The starting design was a 125-residue nanobody (VHH), and the modelling could not place it reliably anywhere on its target, a Tm-1-like ATP-binding domain-containing protein from Bacillota. Every structure and binding outcome here was computed, and none was measured.

Target sequence: MKTVAIAGPFDTKGTEYLYAKELIESLELNAYTIHTGVSKSTFKPDISNEEVVKAAGRSMKVLAQEKNLELTTEVLSKGMENLIPKLYEEGKFNGIIFSSILLAVV

Starting nanobody: EVQLVESGGGLVQPGGSLRLSCAASGFTSSFYSTAWFRQAPGKEREGVSGILGGKVFIYYADSVKGRFTISSDNAKNTVYLQMNSLRPEDTAVYYCARGGILMFDGTLLPLNVYWGKGTLVTVSS

A model of the two together, with the target as the first chain:
Amino acid sequence: MKTVAIAGPFDTKGTEYLYAKELIESLELNAYTIHTGVSKSTFKPDISNEEVVKAAGRSMKVLAQEKNLELTTEVLSKGMENLIPKLYEEGKFNGIIFSSILLAVV
Amino acid sequence: EVQLVESGGGLVQPGGSLRLSCAASGFTSSFYSTAWFRQAPGKEREGVSGILGGKVFIYYADSVKGRFTISSDNAKNTVYLQMNSLRPEDTAVYYCARGGILMFDGTLLPLNVYWGKGTLVTVSS
Repeated sequence: MKTVAIAGPFDTKGTEYLYAKELIESLELNAYTIHTGVSKSTFKPDISNEEVVKAAGRSMKVLAQEKNLELTTEVLSKGMENLIPKLYEEGKFNGIIFSSILLAVV
Repeated sequence: EVQLVESGGGLVQPGGSLRLSCAASGFTSSFYSTAWFRQAPGKEREGVSGILGGKVFIYYADSVKGRFTISSDNAKNTVYLQMNSLRPEDTAVYYCARGGILMFDGTLLPLNVYWGKGTLVTVSS
């Protein structure tokens, strides 16, 4: 049984990513969801944005107080650099979506 | 407007090298991922390599490991595929793509995918 990782901003594009999740499941695959947006996800992810920033040694509460989008985006990117290889080595996914804008293309 | 433009294909002898480029425009996402696929005559399109977030995760199909290297230049919004030790079986049209799913067995899943127009690589003596 194969699993596809979906990573992206589930706060601003939650509907699109939920559609991608359902489409993956309709292909008899599991979806593993990783929220990389700055705000609260619109559906429950497998990995929250708090877990992503924690993988970079930071806190989402502190980042939100500073209201620095550039820094928060940088911390999310660094968190993903640390987290994704671990999840792959743990066997959490067997494929990935190659764009955070996949569902914005209609 | 989103565009992907491949370049760098051509005719090369076995054992030779080529560097493909995929220049992207119109993308505003914080996390860019790009995959290279290829399609040989009479065969289905297959995944070759992918790069997530500039270097967060890099994948190579078994058939190209050790010979092909994917990299990115985020300042130029460009992804490269360095192809060394080329073989006749590498002959194909090479496409860069965003928005697809690459399974690690090379399977392309049916999702909305942005494709470039492709660049032909011919490896022939």

Numbering runs sequentially along each chain, not by an antibody scheme. Substitutions are always in the nanobody, and target residues are marked as such. Each mutant was made from, and compared with, the best design so far, called the working design.

## Mutant 1: F27V, Y114F

The predicted effect of F27V with Y114F on binding was essentially nothing. One substitution shrank a CDR1 aromatic and the other removed a hydroxyl from CDR3. The placement stayed uncertain, and the starting design was kept.

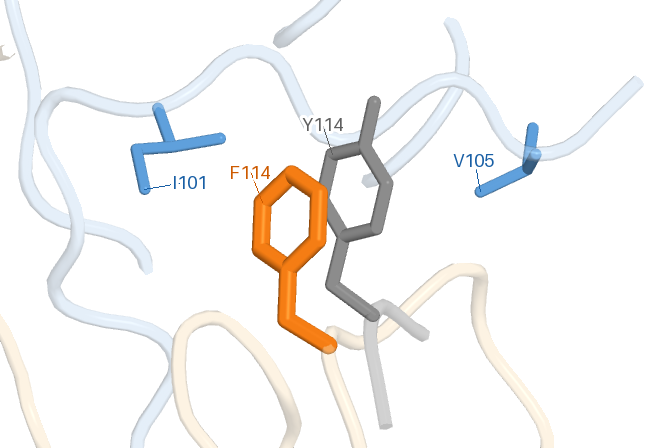
Y114F with target I101 and V105; in close-ups the old side chain is gray, the new one orange and target residues blue. Each close-up shows one of several predicted models, with close polar atoms joined by dashes; the description keeps to bonds found in a majority of the models.

## Mutant 2: L102F, L111Y

L102F with L111Y came out as affinity-neutral in the prediction. Exchanging these CDR3 leucines for aromatics offered more hydrophobic surface, but still produced no dependable binding mode. Neither was retained.

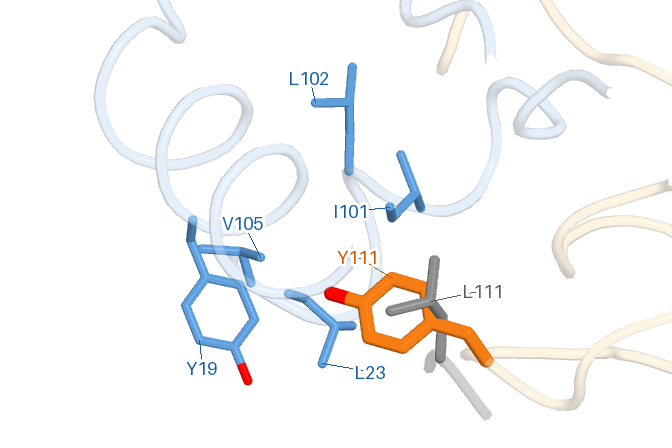
L111Y with target Y19, L23, I101, L102 and V105.

## Mutant 3: G50E, L109S

Together, G50E and L109S lowered predicted affinity. They put a charge at the base of CDR2 and a small polar residue in CDR3. With neither design reliably placed, contacts could not explain the drop, and the pair was discarded.

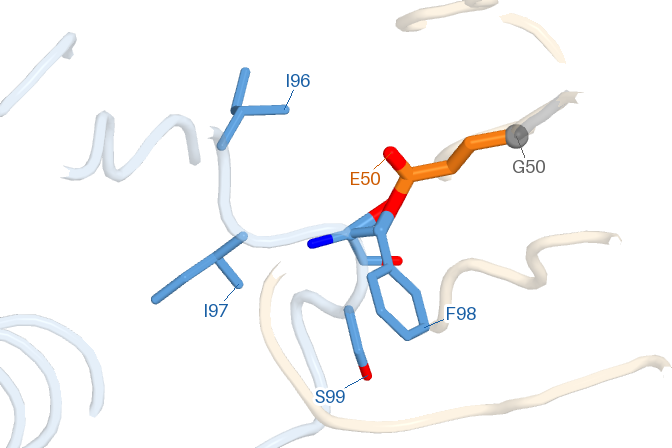
G50E with target I96, I97, F98 and S99, the old binder overlaid on the new pose.

## Mutant 4: G53W, L109G, Y114F

Following G53W, L109G and Y114F, the target was predicted to be bound better, and this became the working design. A defined pose appeared, with W53 in CDR2 lying against target A5, A7, I84 and I96. A broad indole ring suits such a nonpolar patch between strands and a helix. G109 and F114 in CDR3 made no consistent target contact, so the tryptophan was the likeliest contributor, although it was not tested alone.

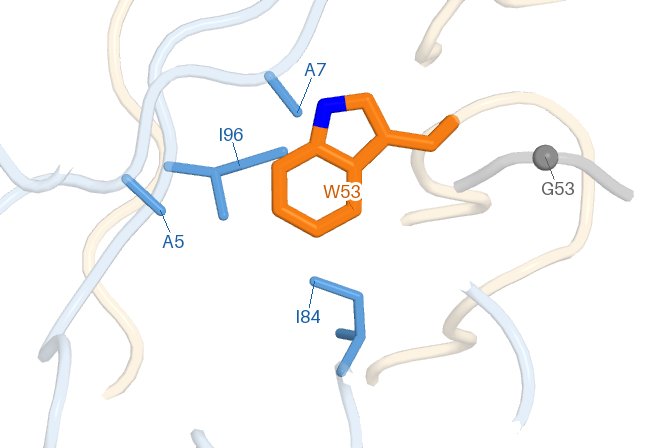
G53W with target A5, A7, I84 and I96.

## Mutant 5: A35P, L102R, L111M

What A35P, L102R and L111M did to predicted binding was reduce it, so they were dropped. A35 in CDR1 and L102 in CDR3 had both touched target F98, and L102 had made a backbone hydrogen bond with target I96. L111 had rested on target L23 and L27. The mutant's pose was unreliable, perhaps because proline distorted the backbone or arginine brought charge onto a greasy surface.

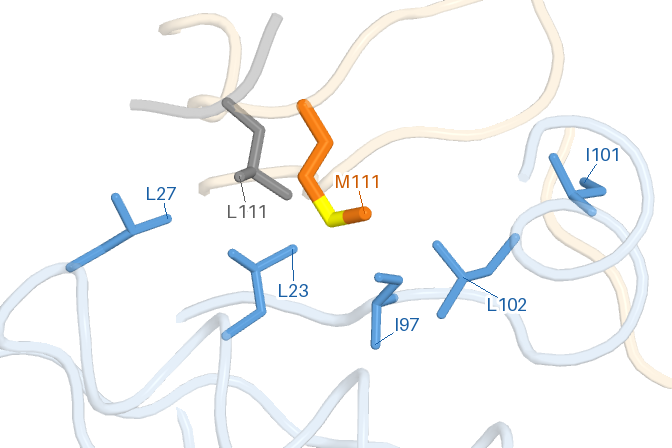
L111M with target L23, L27, I97, I101 and L102.

## Mutant 6: L52E, W53M

The prediction classed L52E with W53M as affinity-reducing. In CDR2, L52 had leaned on target I96 while W53 covered the adjoining nonpolar patch. With a carboxylate and a narrower, flexible side chain in their places, the pose became uncertain. Either could have spoiled the hydrophobic fit, and the working design stood.

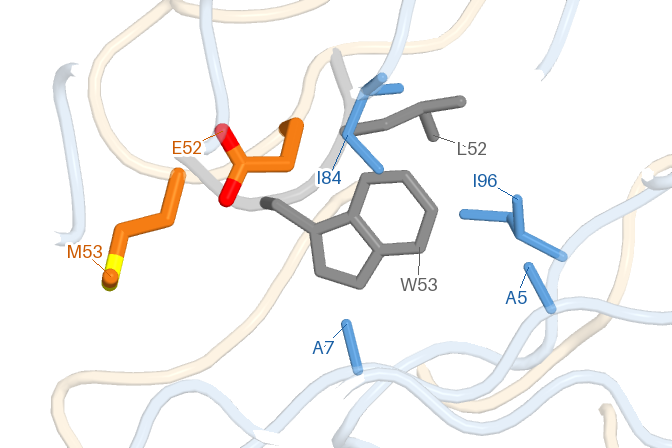
W53M and L52E with target A5, A7, I84 and I96, the mutant overlaid on the earlier pose.

## Mutant 7: L52Q, G100K

L52Q and G100K sharply lowered predicted affinity and were rejected. The mutant could not be placed with confidence. Glutamine put a polar group where leucine had met target I96, while lysine replaced a CDR3 glycine whose backbone had hydrogen-bonded to target F98. Position 52 had again fared badly with a polar residue, but again in company.

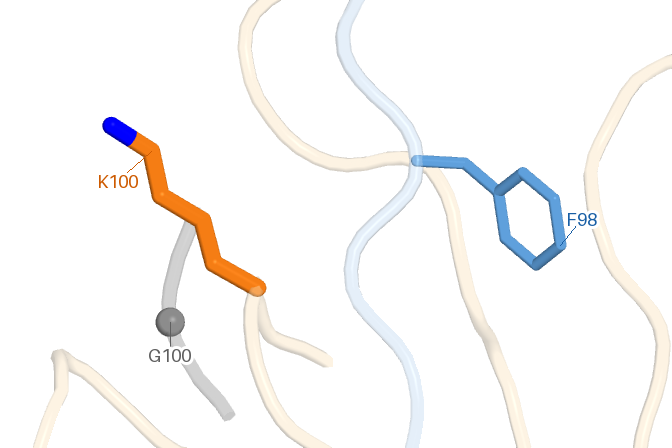
G100K with target F98.

## Mutant 8: S33H, D105N

After S33H and D105N, the target was expected to be bound far less well. S33 in CDR1 had sat against target F98, and D105 in CDR3 had formed a salt bridge with target K2. Histidine may have crowded the ring, and neutral asparagine cannot keep an ion pair. No trustworthy pose remained, and both were dropped.

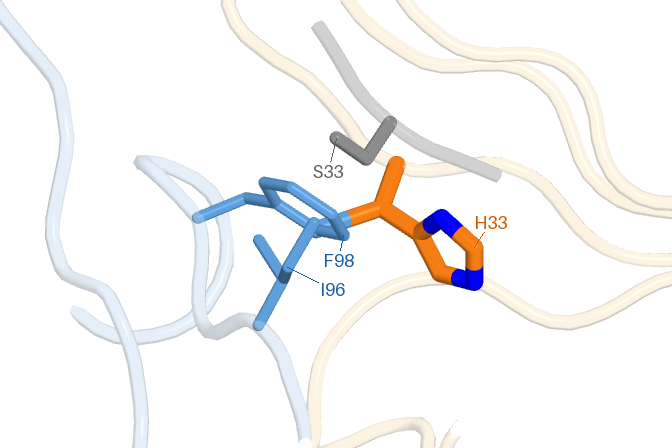
S33H with target I96 and F98.

## Mutant 9: F27Y, G109L

The effect of F27Y with G109L was to improve predicted binding, and both were carried forward. F27 in CDR1 had touched target L103, whereas Y27 had no lasting contact. The restored L109 only grazed target L27 and L29. Elsewhere, M103 lost its contact with target N94, and P110 its contact with target L27. These changes do not explain the gain.

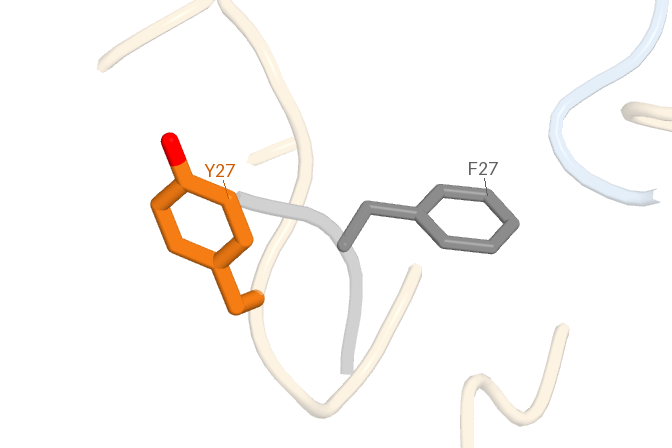
F27Y, with the old binder overlaid on the new pose and no target residue close enough to draw.

## Mutant 10: W53I, A97Q

W53I with A97Q was computed to be affinity-reducing and was not kept. Isoleucine still met target I84 and I96 but no longer reached target A7. At the base of CDR3, A97 had fitted against target F98, which Q97 only brushed. M103 regained contact with target N94, but that probably could not offset thinner coverage of the hydrophobic surface.

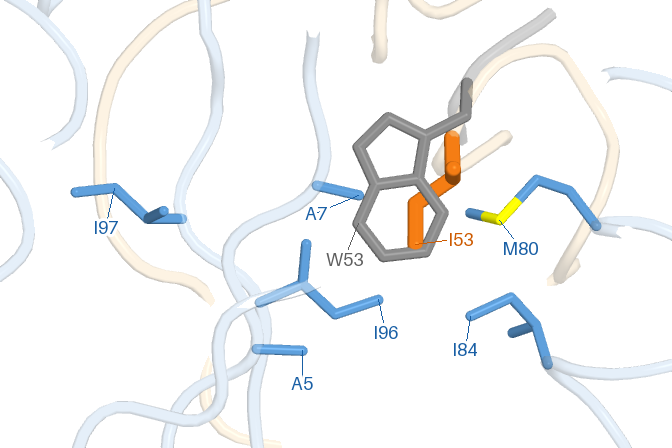
W53I with target A5, A7, M80, I84, I96 and I97.

## Mutant 11: W53H, I101D

With W53H and I101D, predicted affinity fell steeply, and the working design stayed. W53 had covered target A7, I84 and I96, and I101 in CDR3 had nestled among target V4, I24 and I97. The mutant had no settled pose. A smaller, more polar ring and a carboxylate both seem poor matches for those aliphatic surroundings.

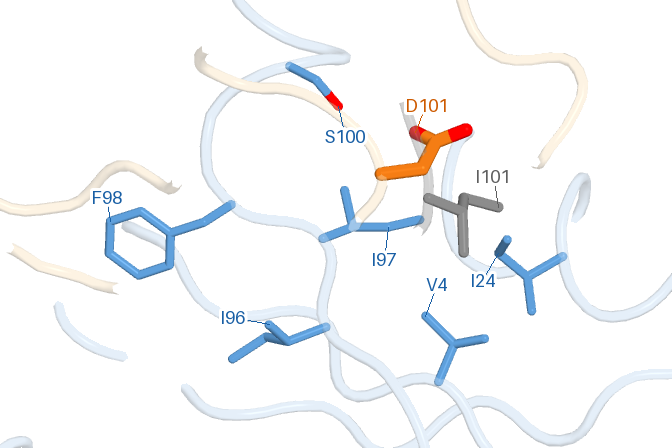
I101D with target V4, I24, I96, I97, F98 and S100.

## Mutant 12: F31L, V56Y, L109M

Following F31L, V56Y and L109M, much weaker binding was predicted, and none was retained. F31 in CDR1 had only skimmed target S77, and L109 was similarly peripheral. V56 in CDR2, however, had fitted against target helix residues M80, E81 and I84. A tyrosine too bulky for that spot is one plausible reason the pose became unreliable.

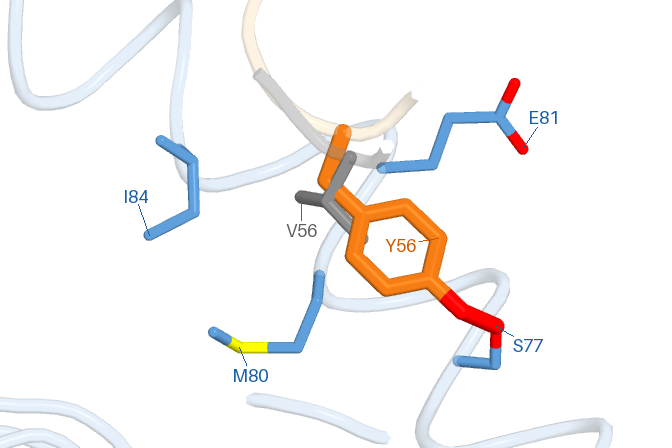
V56Y with target S77, M80, E81 and I84.

## Mutant 13: W53G, L102F

What W53G with L102F did to modelled binding was reduce it greatly, so the pair was discarded. Glycine removed the side chain covering target A7, I84 and I96. Phenylalanine enlarged a residue that had touched target F98 and bonded to the backbone of target I96. The defined pose disappeared, which fitted an anchoring role for W53 without excusing L102F.

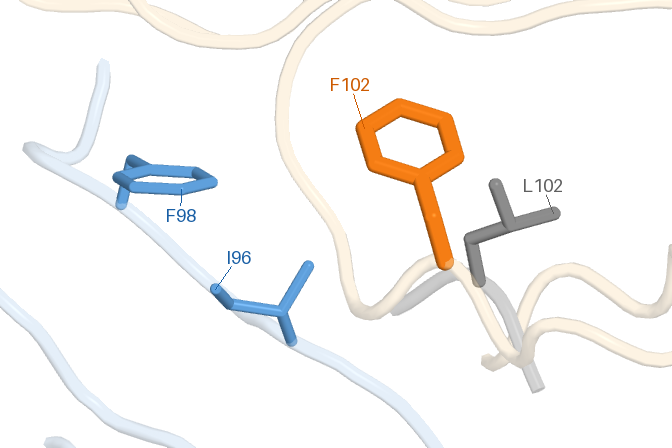
L102F with target I96 and F98.

## Mutant 14: F57I, F104T

F57I with F104T was predicted to be strongly affinity-reducing and was rejected. F57 in CDR2 had lain against target I84, Y88 and I96. F104 in CDR3 had spanned target Y88 and F93 through I96, with a backbone hydrogen bond to target N94. Smaller, branched side chains probably could not replace those broad rings, and the placement became uncertain.

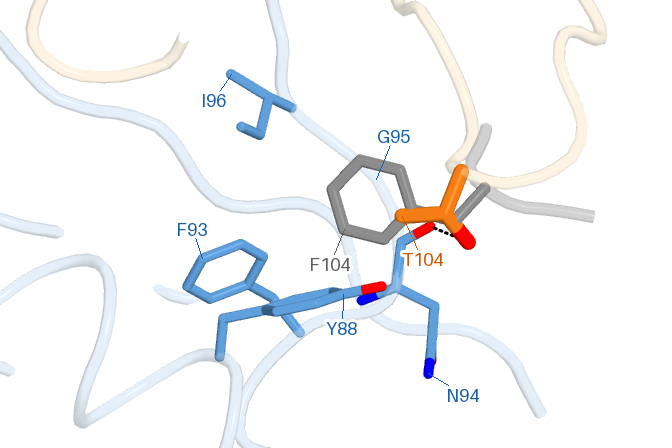
F104T with target Y88, F93, N94, G95 and I96.

## Mutant 15: I101V, L111G

I101V and L111G lowered predicted affinity, leaving the working design unchanged. Valine kept target V4 and I97 but lost target I24, and glycine gave up the leucine's contacts with target L23 and L27. L109 settled more firmly against target L29. Trimming both CDR3 side chains may have left too little nonpolar contact, though their shares could not be separated.

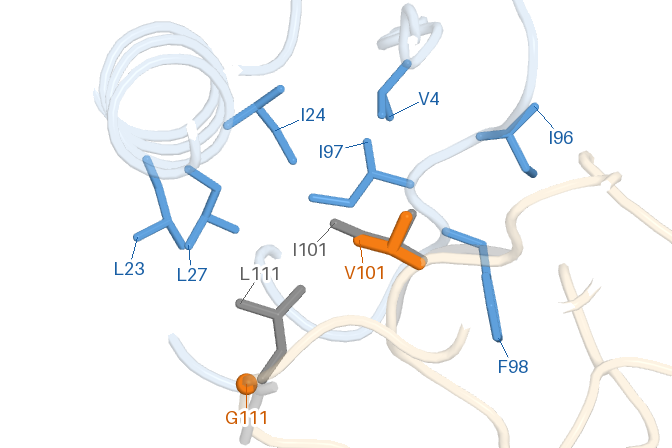
I101V and L111G with target V4, L23, I24, L27, I96, I97 and F98.

## Mutant 16: L52F, L111N

After L52F and L111N, the target was predicted to be bound far better, and this became the working design. F52 met target I96 and F98, as leucine had, but with a larger, aromatic surface. N111 let go of target L23 and L27 and only grazed target I101, so those leucine contacts were evidently dispensable here. W53 also gained a hydrogen bond to the backbone of target A7. A better-seated CDR2 is a reasonable inference, though neither substitution was isolated.

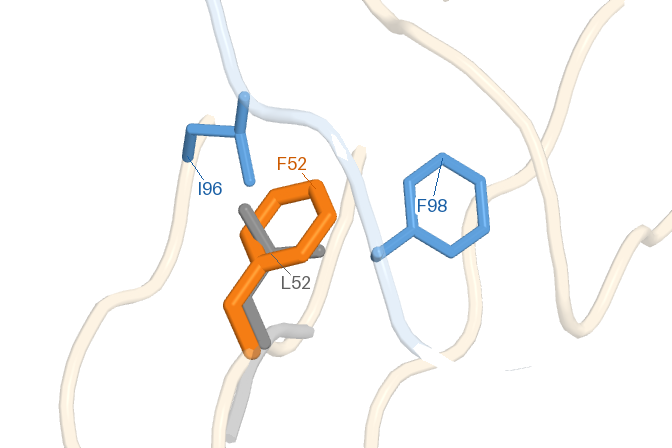
L52F with target I96 and F98.

## Mutant 17: F52L, G100E

The computed effect of F52L with G100E was a large reduction in binding, and the pair was dropped. The ring against target I96 and F98 reverted to leucine, while glutamate replaced the glycine bonded to the backbone of target F98. With no reliable pose afterwards, contacts could not show which mattered more.

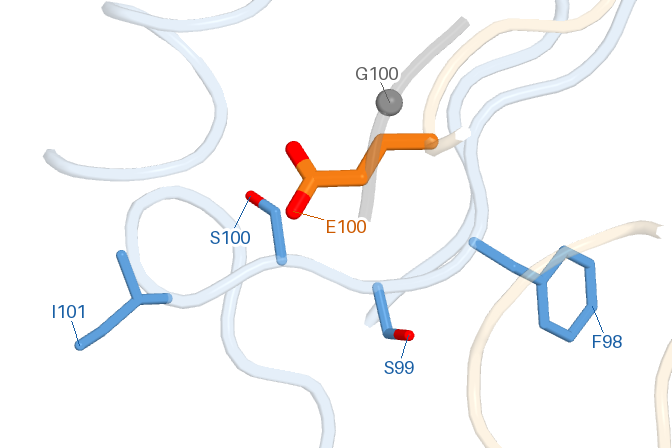
G100E with target F98, S99, S100 and I101.

## Mutant 18: G100E, T107R

G100E with T107R was predicted to be affinity-enhancing, and both were carried forward. The pose shifted, and E100 lay against target S99 in place of glycine's backbone bond to target F98. Position 107 in CDR3 made no persistent target contact before or after.

W53 gained target I97 and F98, and F31 gained target L103. Meanwhile S33 and A35 left target F98, and F52 left target I96. The benefit may have come from this reseating. Since glutamate was tolerated here, suspicion for the previous mutant's loss moved toward F52L.

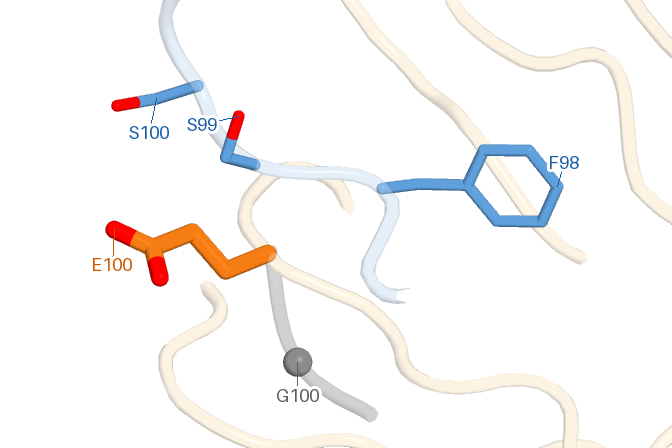
G100E with target F98, S99 and S100, the old binder overlaid on the new pose.

## Mutant 19: F52L, W53G

F52L and W53G cut predicted affinity heavily and were not kept. Leucine still touched target F98. But W53 had contacted target A7, I96, I97, F98 and L102 and hydrogen-bonded to the backbone of target S99, whereas glycine only brushed target F98.

The pose moved again, and F31 lost target T73, S77 and L103. New contacts from V56 to target F98, F57 to target I96 and M103 to target G95 apparently could not make up for the missing rings.

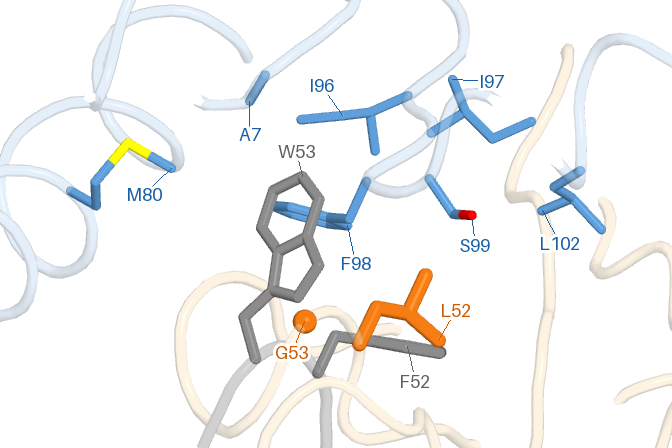
W53G and F52L with target A7, M80, I96, I97, F98, S99 and L102.

## The final design

The best design overall was mutant 18, with a confidently modelled interface and far better predicted binding than the start. It carried F27Y, L52F, G53W, G100E, T107R, L111N and Y114F.

Final sequence: EVQLVESGGGLVQPGGSLRLSCAASGYTSSFYSTAWFRQAPGKEREGVSGIFWGKVFIYYADSVKGRFTISSDNAKNTVYLQMNSLRPEDTAVYYCARGEILMFDGRLLPNNVFWGKGTLVTVSS

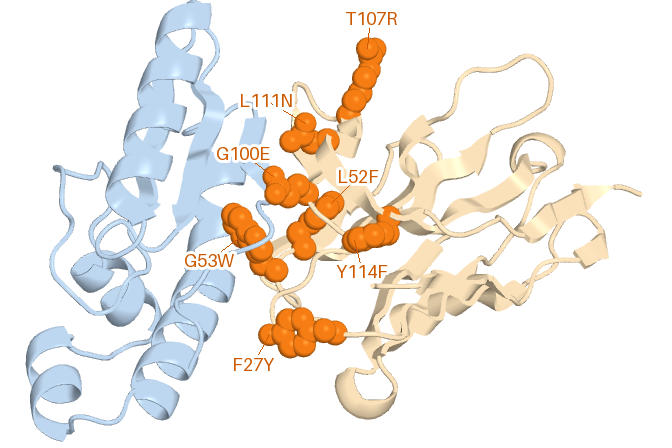
The whole final complex, with the target pale blue, the nanobody pale orange and side chains that differ from the start as orange spheres.

## What this target wants

The predictions favor large hydrophobic side chains in CDR2, covering the target's I96–F98 strand and the neighboring helix. W53 had the strongest support, since every mutant replacing it did worse, although always alongside another substitution. They also favor phenylalanine at 52 against target F98, a compact V56 against target M80, E81 and I84, and an aromatic F57 against target I84, P85, Y88 and F98. At the edges, F31 met target T73, S77 and L103, and K55 lay against target E81.

In CDR3, they favor a mostly nonpolar stretch that pairs with the target's backbone. In the final model, I101, M103 and D105 made backbone hydrogen bonds with target F98, I96 and N94, respectively. L102 rested on target I97, M103 on target Y88 and I96, and F104 on target K2 and V4. An acidic residue at 105 supplied the salt bridge to target K2.

The predictions argue against shrinking the aromatics at 52, 53, 57 and 104, enlarging 56, neutralizing 105, or putting polar or charged groups at 52, 101 and 102. Those warnings all come from combined substitutions, so each is tentative. Polar side chains were accommodated at 100, 107 and 111, beside or away from the hydrophobic center of the interface.